The starting design is a 70-residue minibinder that lays two helices against an RNA-binding protein from Thermoprotei.

Target sequence: MSTMWMGEENTMQKKSRKVKEAIQGKAHVNIGKQGITENVIREIERRLDDEEVIKVRVLRSFKRASGREIEDIAEEVAEKVNARVVDVRGNVFVLVKIKSRRK

Starting binder: MSEEELRRLLREIYERIKRRFRERFRRIRNLLREMGLPSLEVMEEFYDVYYVFRRAMRAFERLIRELEQQ

Modelled complex:
Amino acid sequence: MSTMWMGEENTMQKKSRKVKEAIQGKAHVNIGKQGITENVIREIERRLDDEEVIKVRVLRSFKRASGREIEDIAEEVAEKVNARVVDVRGNVFVLVKIKSRRK
Amino acid sequence: MSEEELRRLLREIYERIKRRFRERFRRIRNLLREMGLPSLEVMEEFYDVYYVFRRAMRAFERLIRELEQQ
Repeated sequence: MSTMWMGEENTMQKKSRKVKEAIQGKAHVNIGKQGITENVIREIERRLDDEEVIKVRVLRSFKRASGREIEDIAEEVAEKVNARVVDVRGNVFVLVKIKSRRK
Repeated sequence: MSEEELRRLLREIYERIKRRFRERFRRIRNLLREMGLPSLEVMEEFYDVYYVFRRAMRAFERLIRELEQQ
């Protein structure tokens, strides 16, 4: 029996919904031929601060030029922006912001 | 067993493990997606384990390369 819901979707449920939306949606940031530049990292950081969950697309020009697997690129980016990888598909990956300590 | 034979055996084991892990990881990921089950917690743990394994495999390959030193 359902009782009154006060809109209390917990934090994990909200993040899960955002991840599903990111997986199905358009990439928030592209990593192109210039690679993992300081400008790209700062843009990803800004989008993570704003959106909490973002999708990043690695363009084929960078992937072929670097010879790197998408999983390795995702790992490097996630470390640099302090995020967790929660999905990797083809040439895209999804990051979730790691919240800084608030105490 | 010679050092060369040991290095060849280790390379063969490494390649077999790497190939099977990639196959299994992809299959498990696809099954989780098809079941409609992957909560964020599940996907976080799945990729945490995945990256631990990738780091271990890189260390294994470094060991093999170190055996090439005289």

The binder's second helix supplies most of the interface. Its L40 and Y47 rest against the target strand around V86, while its R54, R55 and R58 pair with an acidic patch spanning target E69 to E75. From the first helix, R22 reaches that patch, and R29 and R33 reach the strand. All structures and changes in binding here are computed, not measured.

## Round 1: L40→R + M43→Y

The L40→R + M43→Y form is predicted to perform far worse than the starting design, our first incumbent. Binder L40 nestles against target K15, S16 and V86, and binder M43 grazes that valine. The variant has no reliable pose, but a positive charge beside target K15, or extra bulk nearby, could be unwelcome.

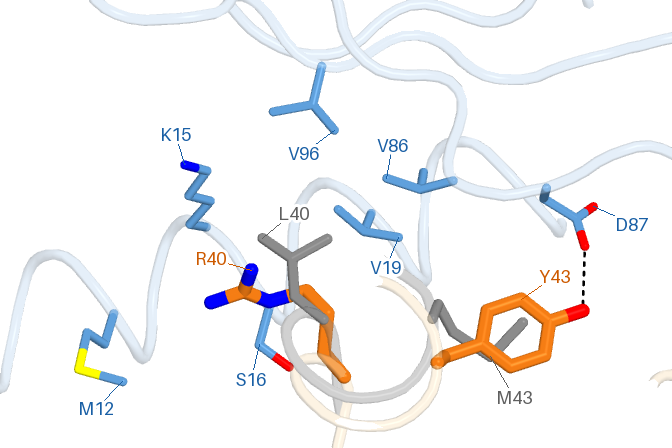
L40→R + M43→Y, with old side chains gray, new ones orange, and target residues including K15, S16 and V86 blue. Dashes in these pictures mark polar contacts in a single prediction; only those that persist from model to model count as bonds in the text.

## Round 2: R58→K

Introduced into the incumbent, R58→K produces a predicted loss in binding. Binder R58 forms salt bridges with target D72 and E75. Lysine keeps the charge but may span those acids less well than arginine's broad tip, though its placement is uncertain.

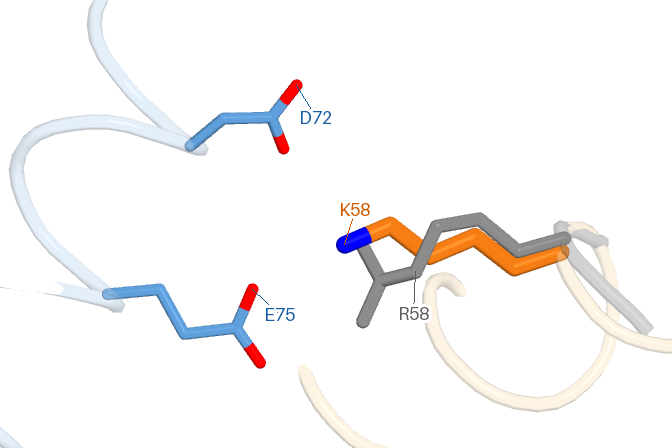
R58→K, laid onto the earlier design's pose, beside target D72 and E75.

## Round 3: E44→D

The mutation is E44→D, and the computed outcome is a steep decline. Binder E44 lies against target R84. No dependable pose emerges for aspartate, but since it keeps the charge and is one carbon shorter, reach probably matters.

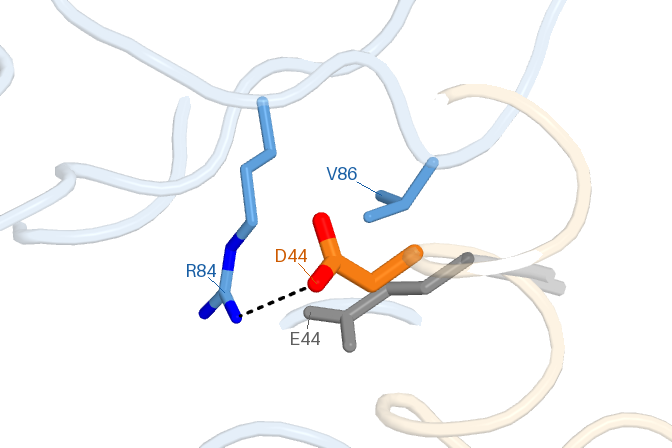
E44→D beside target R84 and V86.

## Round 4: E41→H + Y51→M

With E41→H + Y51→M in place, the design is expected to bind worse. Binder E41 touches target M12, while binder Y51 lies across target E71, E75 and V85 and hydrogen-bonds to the E71 backbone. Methionine cannot supply that bond, but without a trustworthy pose or separate tests, the cause stays open.

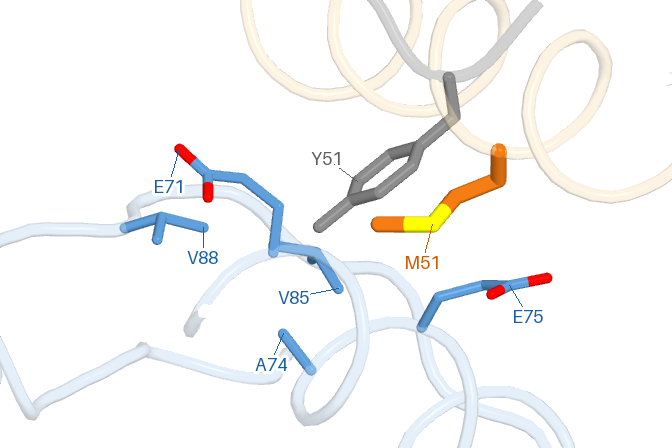
Y51→M among target E71, E75 and V85.

## Round 5: R33→E + E44→N

The R33→E + E44→N form fares far worse than the incumbent in the prediction. Binder R33 makes a salt bridge with target D87 and a hydrogen bond to the target's V88 backbone. The new arrangement is uncertain, but glutamate could repel that aspartate, and asparagine again shortens binder position 44.

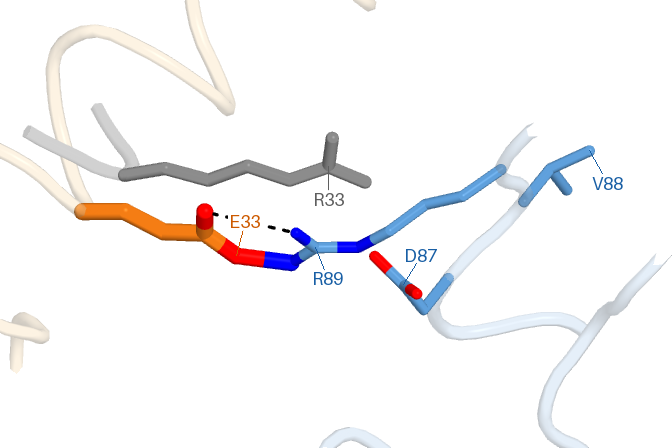
R33→E beside target D87, V88 and R89.

## Round 6: Y47→M + R54→K

Making Y47→M + R54→K weakens modelled binding. Binder Y47 covers target V85 through V88 and hydrogen-bonds to the V88 backbone, while binder R54 pairs with target E69 and D72. The variant cannot be placed reliably, and losing either the tyrosine's ring and hydroxyl or the arginine's reach might be responsible.

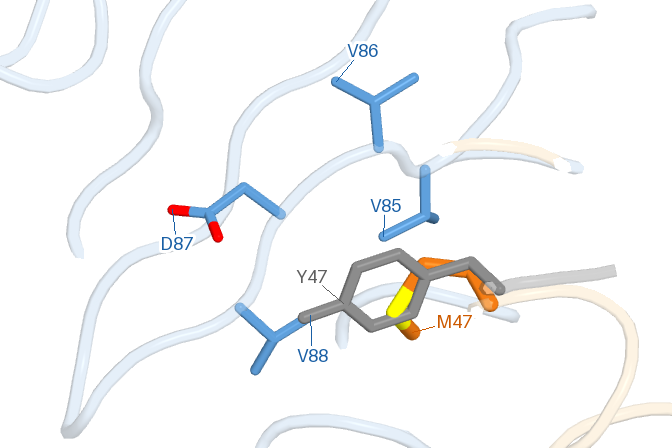
Y47→M along target V85 through V88.

## Round 7: R22→F + E44→M

The binder receives R22→F + E44→M, and the predicted result is an improvement, making this the new incumbent. Binder position 22 gives up its salt bridge to target E69 and finds no steady replacement, and binder R29 loses its hydrogen bond to target V88.

Binder M44 still leans on target R84. Given the earlier aspartate and asparagine results, length may matter more than charge there, although neither mutation is tested alone.

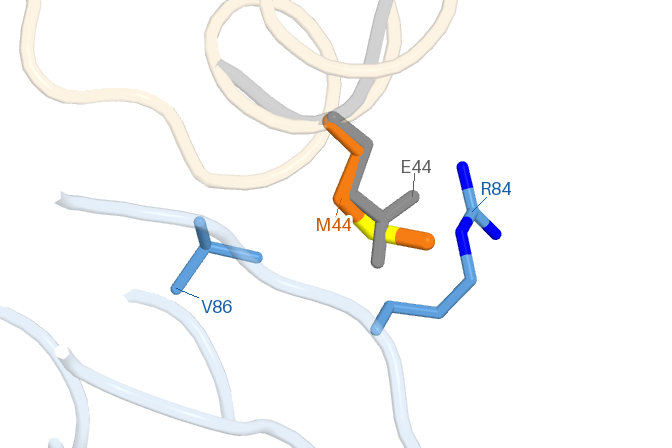
E44→M beside target R84 and V86.

## Round 8: Y51→R + R54→I

Carrying Y51→R + R54→I, the design is expected to bind worse than the incumbent. Binder R51 trades tyrosine's backbone hydrogen bond for a salt bridge to target E75, close to the like charge of target R84. Binder I54 only brushes target D72, forfeiting arginine's salt bridges, and binder R58 loses its bridge to target E75. New bridges from binder R26 to target E69 and E71 apparently do not compensate.

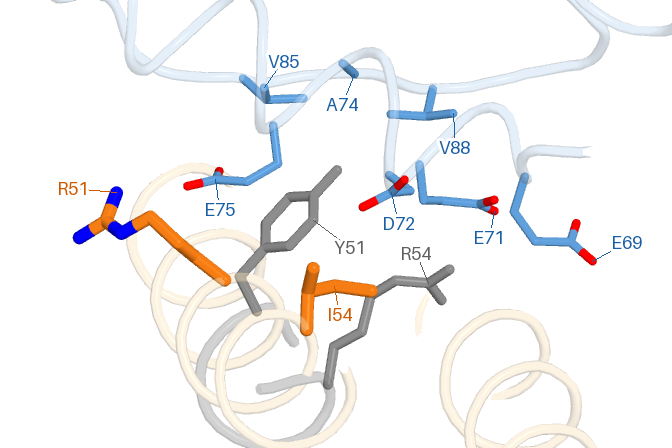
Y51→R + R54→I near target E69, E71, D72 and E75.

## Round 9: Y51→R + R54→V

Against the target, the Y51→R + R54→V form is computed to perform far worse than the incumbent. There is no reliable pose to inspect, but valine, like isoleucine, cannot replace binder R54's salt bridges, and it offers even less surface.

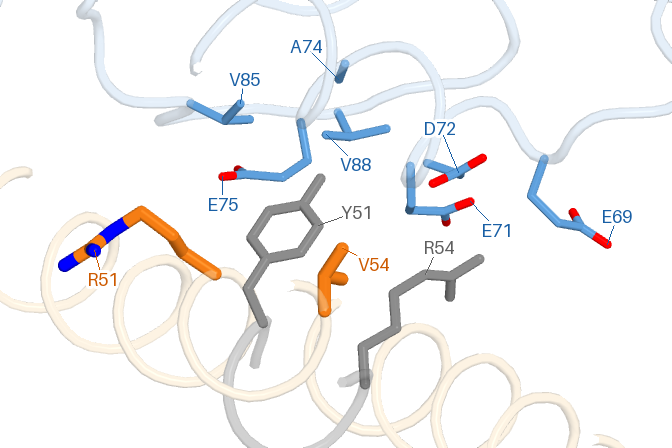
Y51→R + R54→V near target E69, E71, D72 and E75.

## Round 10: E41→P + Y51→R

Added to the incumbent, E41→P + Y51→R produces a predicted gain in binding, and both mutations carry forward. Binder P41 settles against target M12, which the glutamate had only skimmed, and its nonpolar ring plausibly suits methionine. Binder R51 again pairs with target E75, this time with binder R54 intact.

The pose also shifts. Binder F22 now meets target E69 and E71, and binder R26 takes over from R54 in bridging to target E69. Binder R55 and R58 lose their bridges to target E75 and D72, respectively. The gain cannot be assigned to either mutation alone.

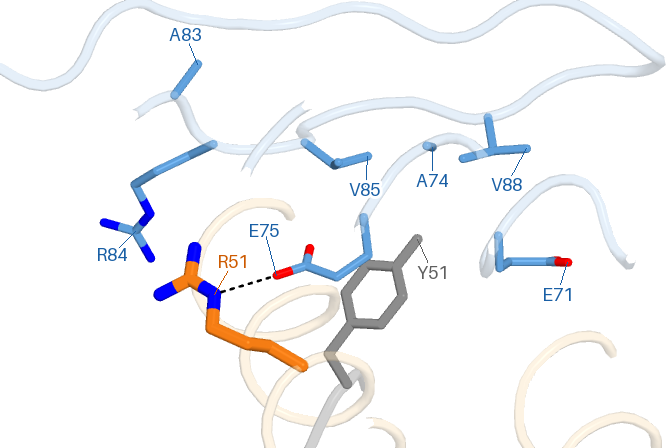
Y51→R among target E71, E75, R84 and V85.

## Round 11: R54→I

The mutation is R54→I alone, and predicted binding falls sharply. In the shifted pose, binder R54 bridges target D72 and E79 and rests on target E75 and E76. Isoleucine touches target D72 and E75 but cannot complement their charge, and binder R51's salt bridge disappears too. This patch seems to favor a long, positive side chain, despite target R68 nearby.

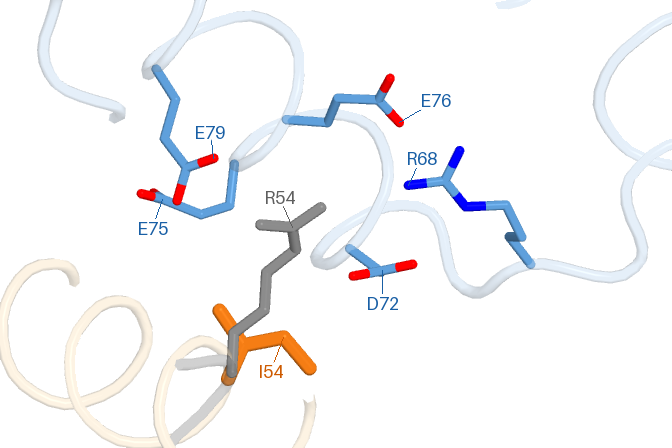
R54→I among target D72, E75, E76 and E79.

## Round 12: R54→I + E66→A

With R54→I + E66→A in place, binding is expected to be worse. Binder I54 retains contact only with target E75, and binder Y50 loses its packing against target D72 and E75. Binder position 66 makes no lasting contact in either form, so the contacts do not explain why this decline is milder than the previous one.

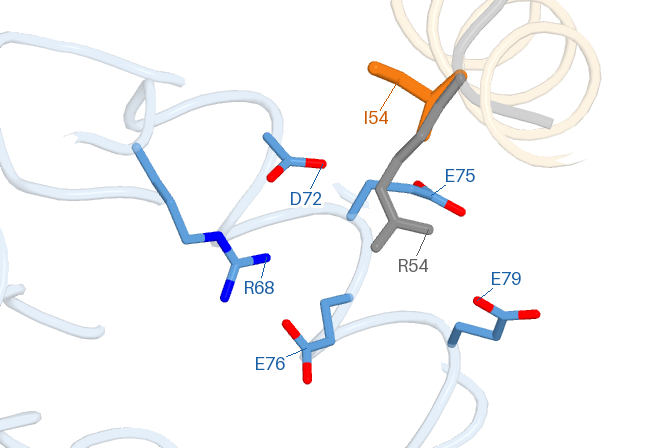
R54→I near target R68, D72, E75 and E79.

## Round 13: K18→R + R54→I

The K18→R + R54→I form is modelled as far worse than the incumbent. Binder position 18, previously free of the target, now just reaches target E69. Binder Y50 loses the same packing but gains a hydrogen bond to the target's E71 backbone, and binder R55 regains its bridge to target E75. These additions seem unable to replace binder R54's salt bridges.

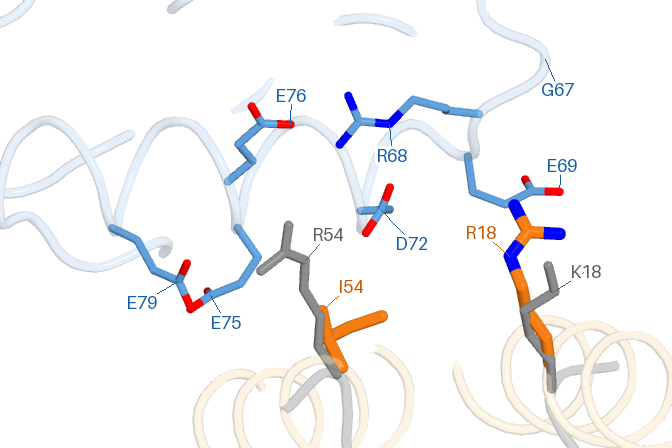
K18→R + R54→I near target E69, D72, E75 and E79.

## Round 14: K18→R + Y50→L

Introducing K18→R + Y50→L produces no clear change in predicted binding, so the incumbent stays. Binder R18 grazes target E69 and D72. Binder L50 keeps tyrosine's contacts with target E71 and E75 but lacks its hydrogen bond to the target's D72 backbone. That bond may be dispensable, or offset by new contacts from binder F25 and R26 to target E71.

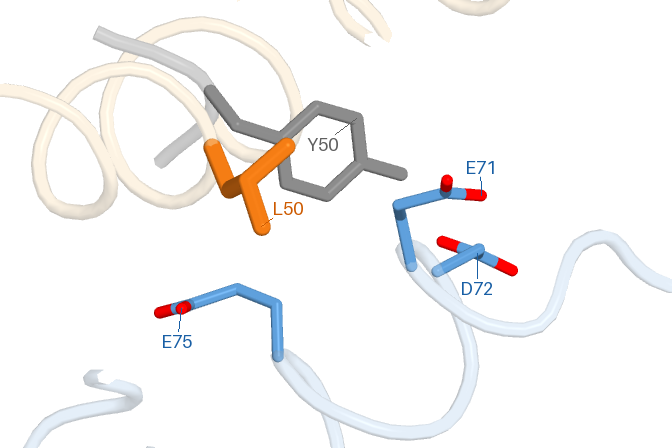
Y50→L beside target E71, D72 and E75.

## Round 15: E23→Q

The binder receives E23→Q, and computed binding is about the same, so the mutation is not kept. Neither side chain has a steady contact with the target, which fits the result.

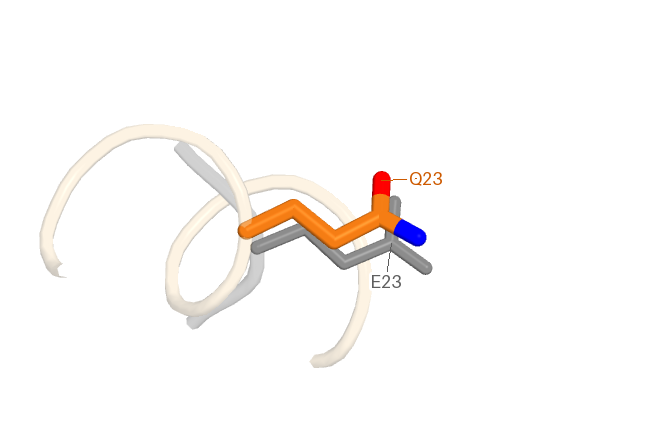
E23→Q, with no target residue close enough to draw.

## Round 16: F22→Y

With F22→Y in place, the design is predicted to bind better and becomes the incumbent. Both rings lie against target E69 and E71. Tyrosine's hydroxyl may suit these polar surroundings, but no new hydrogen bond appears to explain the gain.

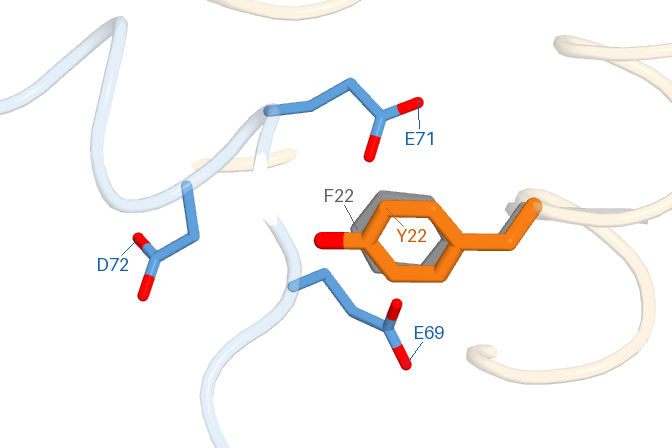
F22→Y beside target E69, E71 and D72.

## What the target wants

The best design overall carries R22→Y + E41→P + E44→M + Y51→R. It has a confidently modelled interface and is predicted to bind far better than the start.

Final binder: MSEEELRRLLREIYERIKRRFYERFRRIRNLLREMGLPSLPVMMEFYDVYRVFRRAMRAFERLIRELEQQ

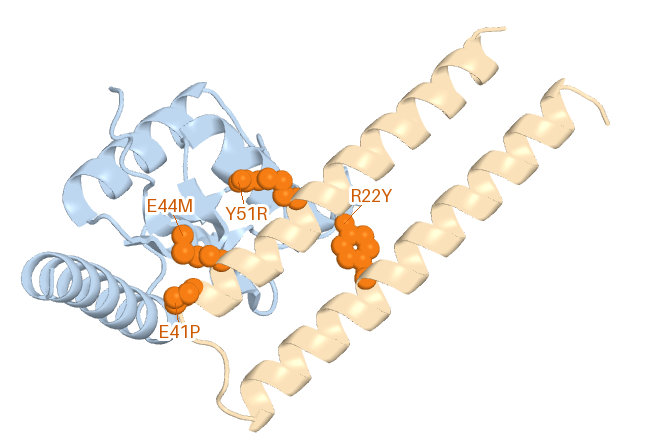
The final complex, with the target pale blue, the binder pale orange, and side chains that differ from the start as orange spheres.

Facing the target's acidic patch, the predictions favor arginines and aromatic rings. Binder R54 has the clearest support, with R26, R29 and R51 adding salt bridges. Tyrosine beats phenylalanine at binder position 22, while position 50 appears to tolerate leucine.

Along the target strand, the favored binder keeps R33 and Y47 for backbone hydrogen bonds, and sets D48 and a long side chain at position 44 against target R84. Nonpolar L40, P41 and M43 on the binder cover the area around target M12 and V86. Support for these three, and for R33 and Y47, comes only from contacts and paired mutations.

The predictions argue most strongly against shortening binder position 44 or putting a branched hydrophobic residue at 54. They also discourage assuming that equal charge makes a safe swap: both E44→D and R58→K weaken the starting design's computed binding.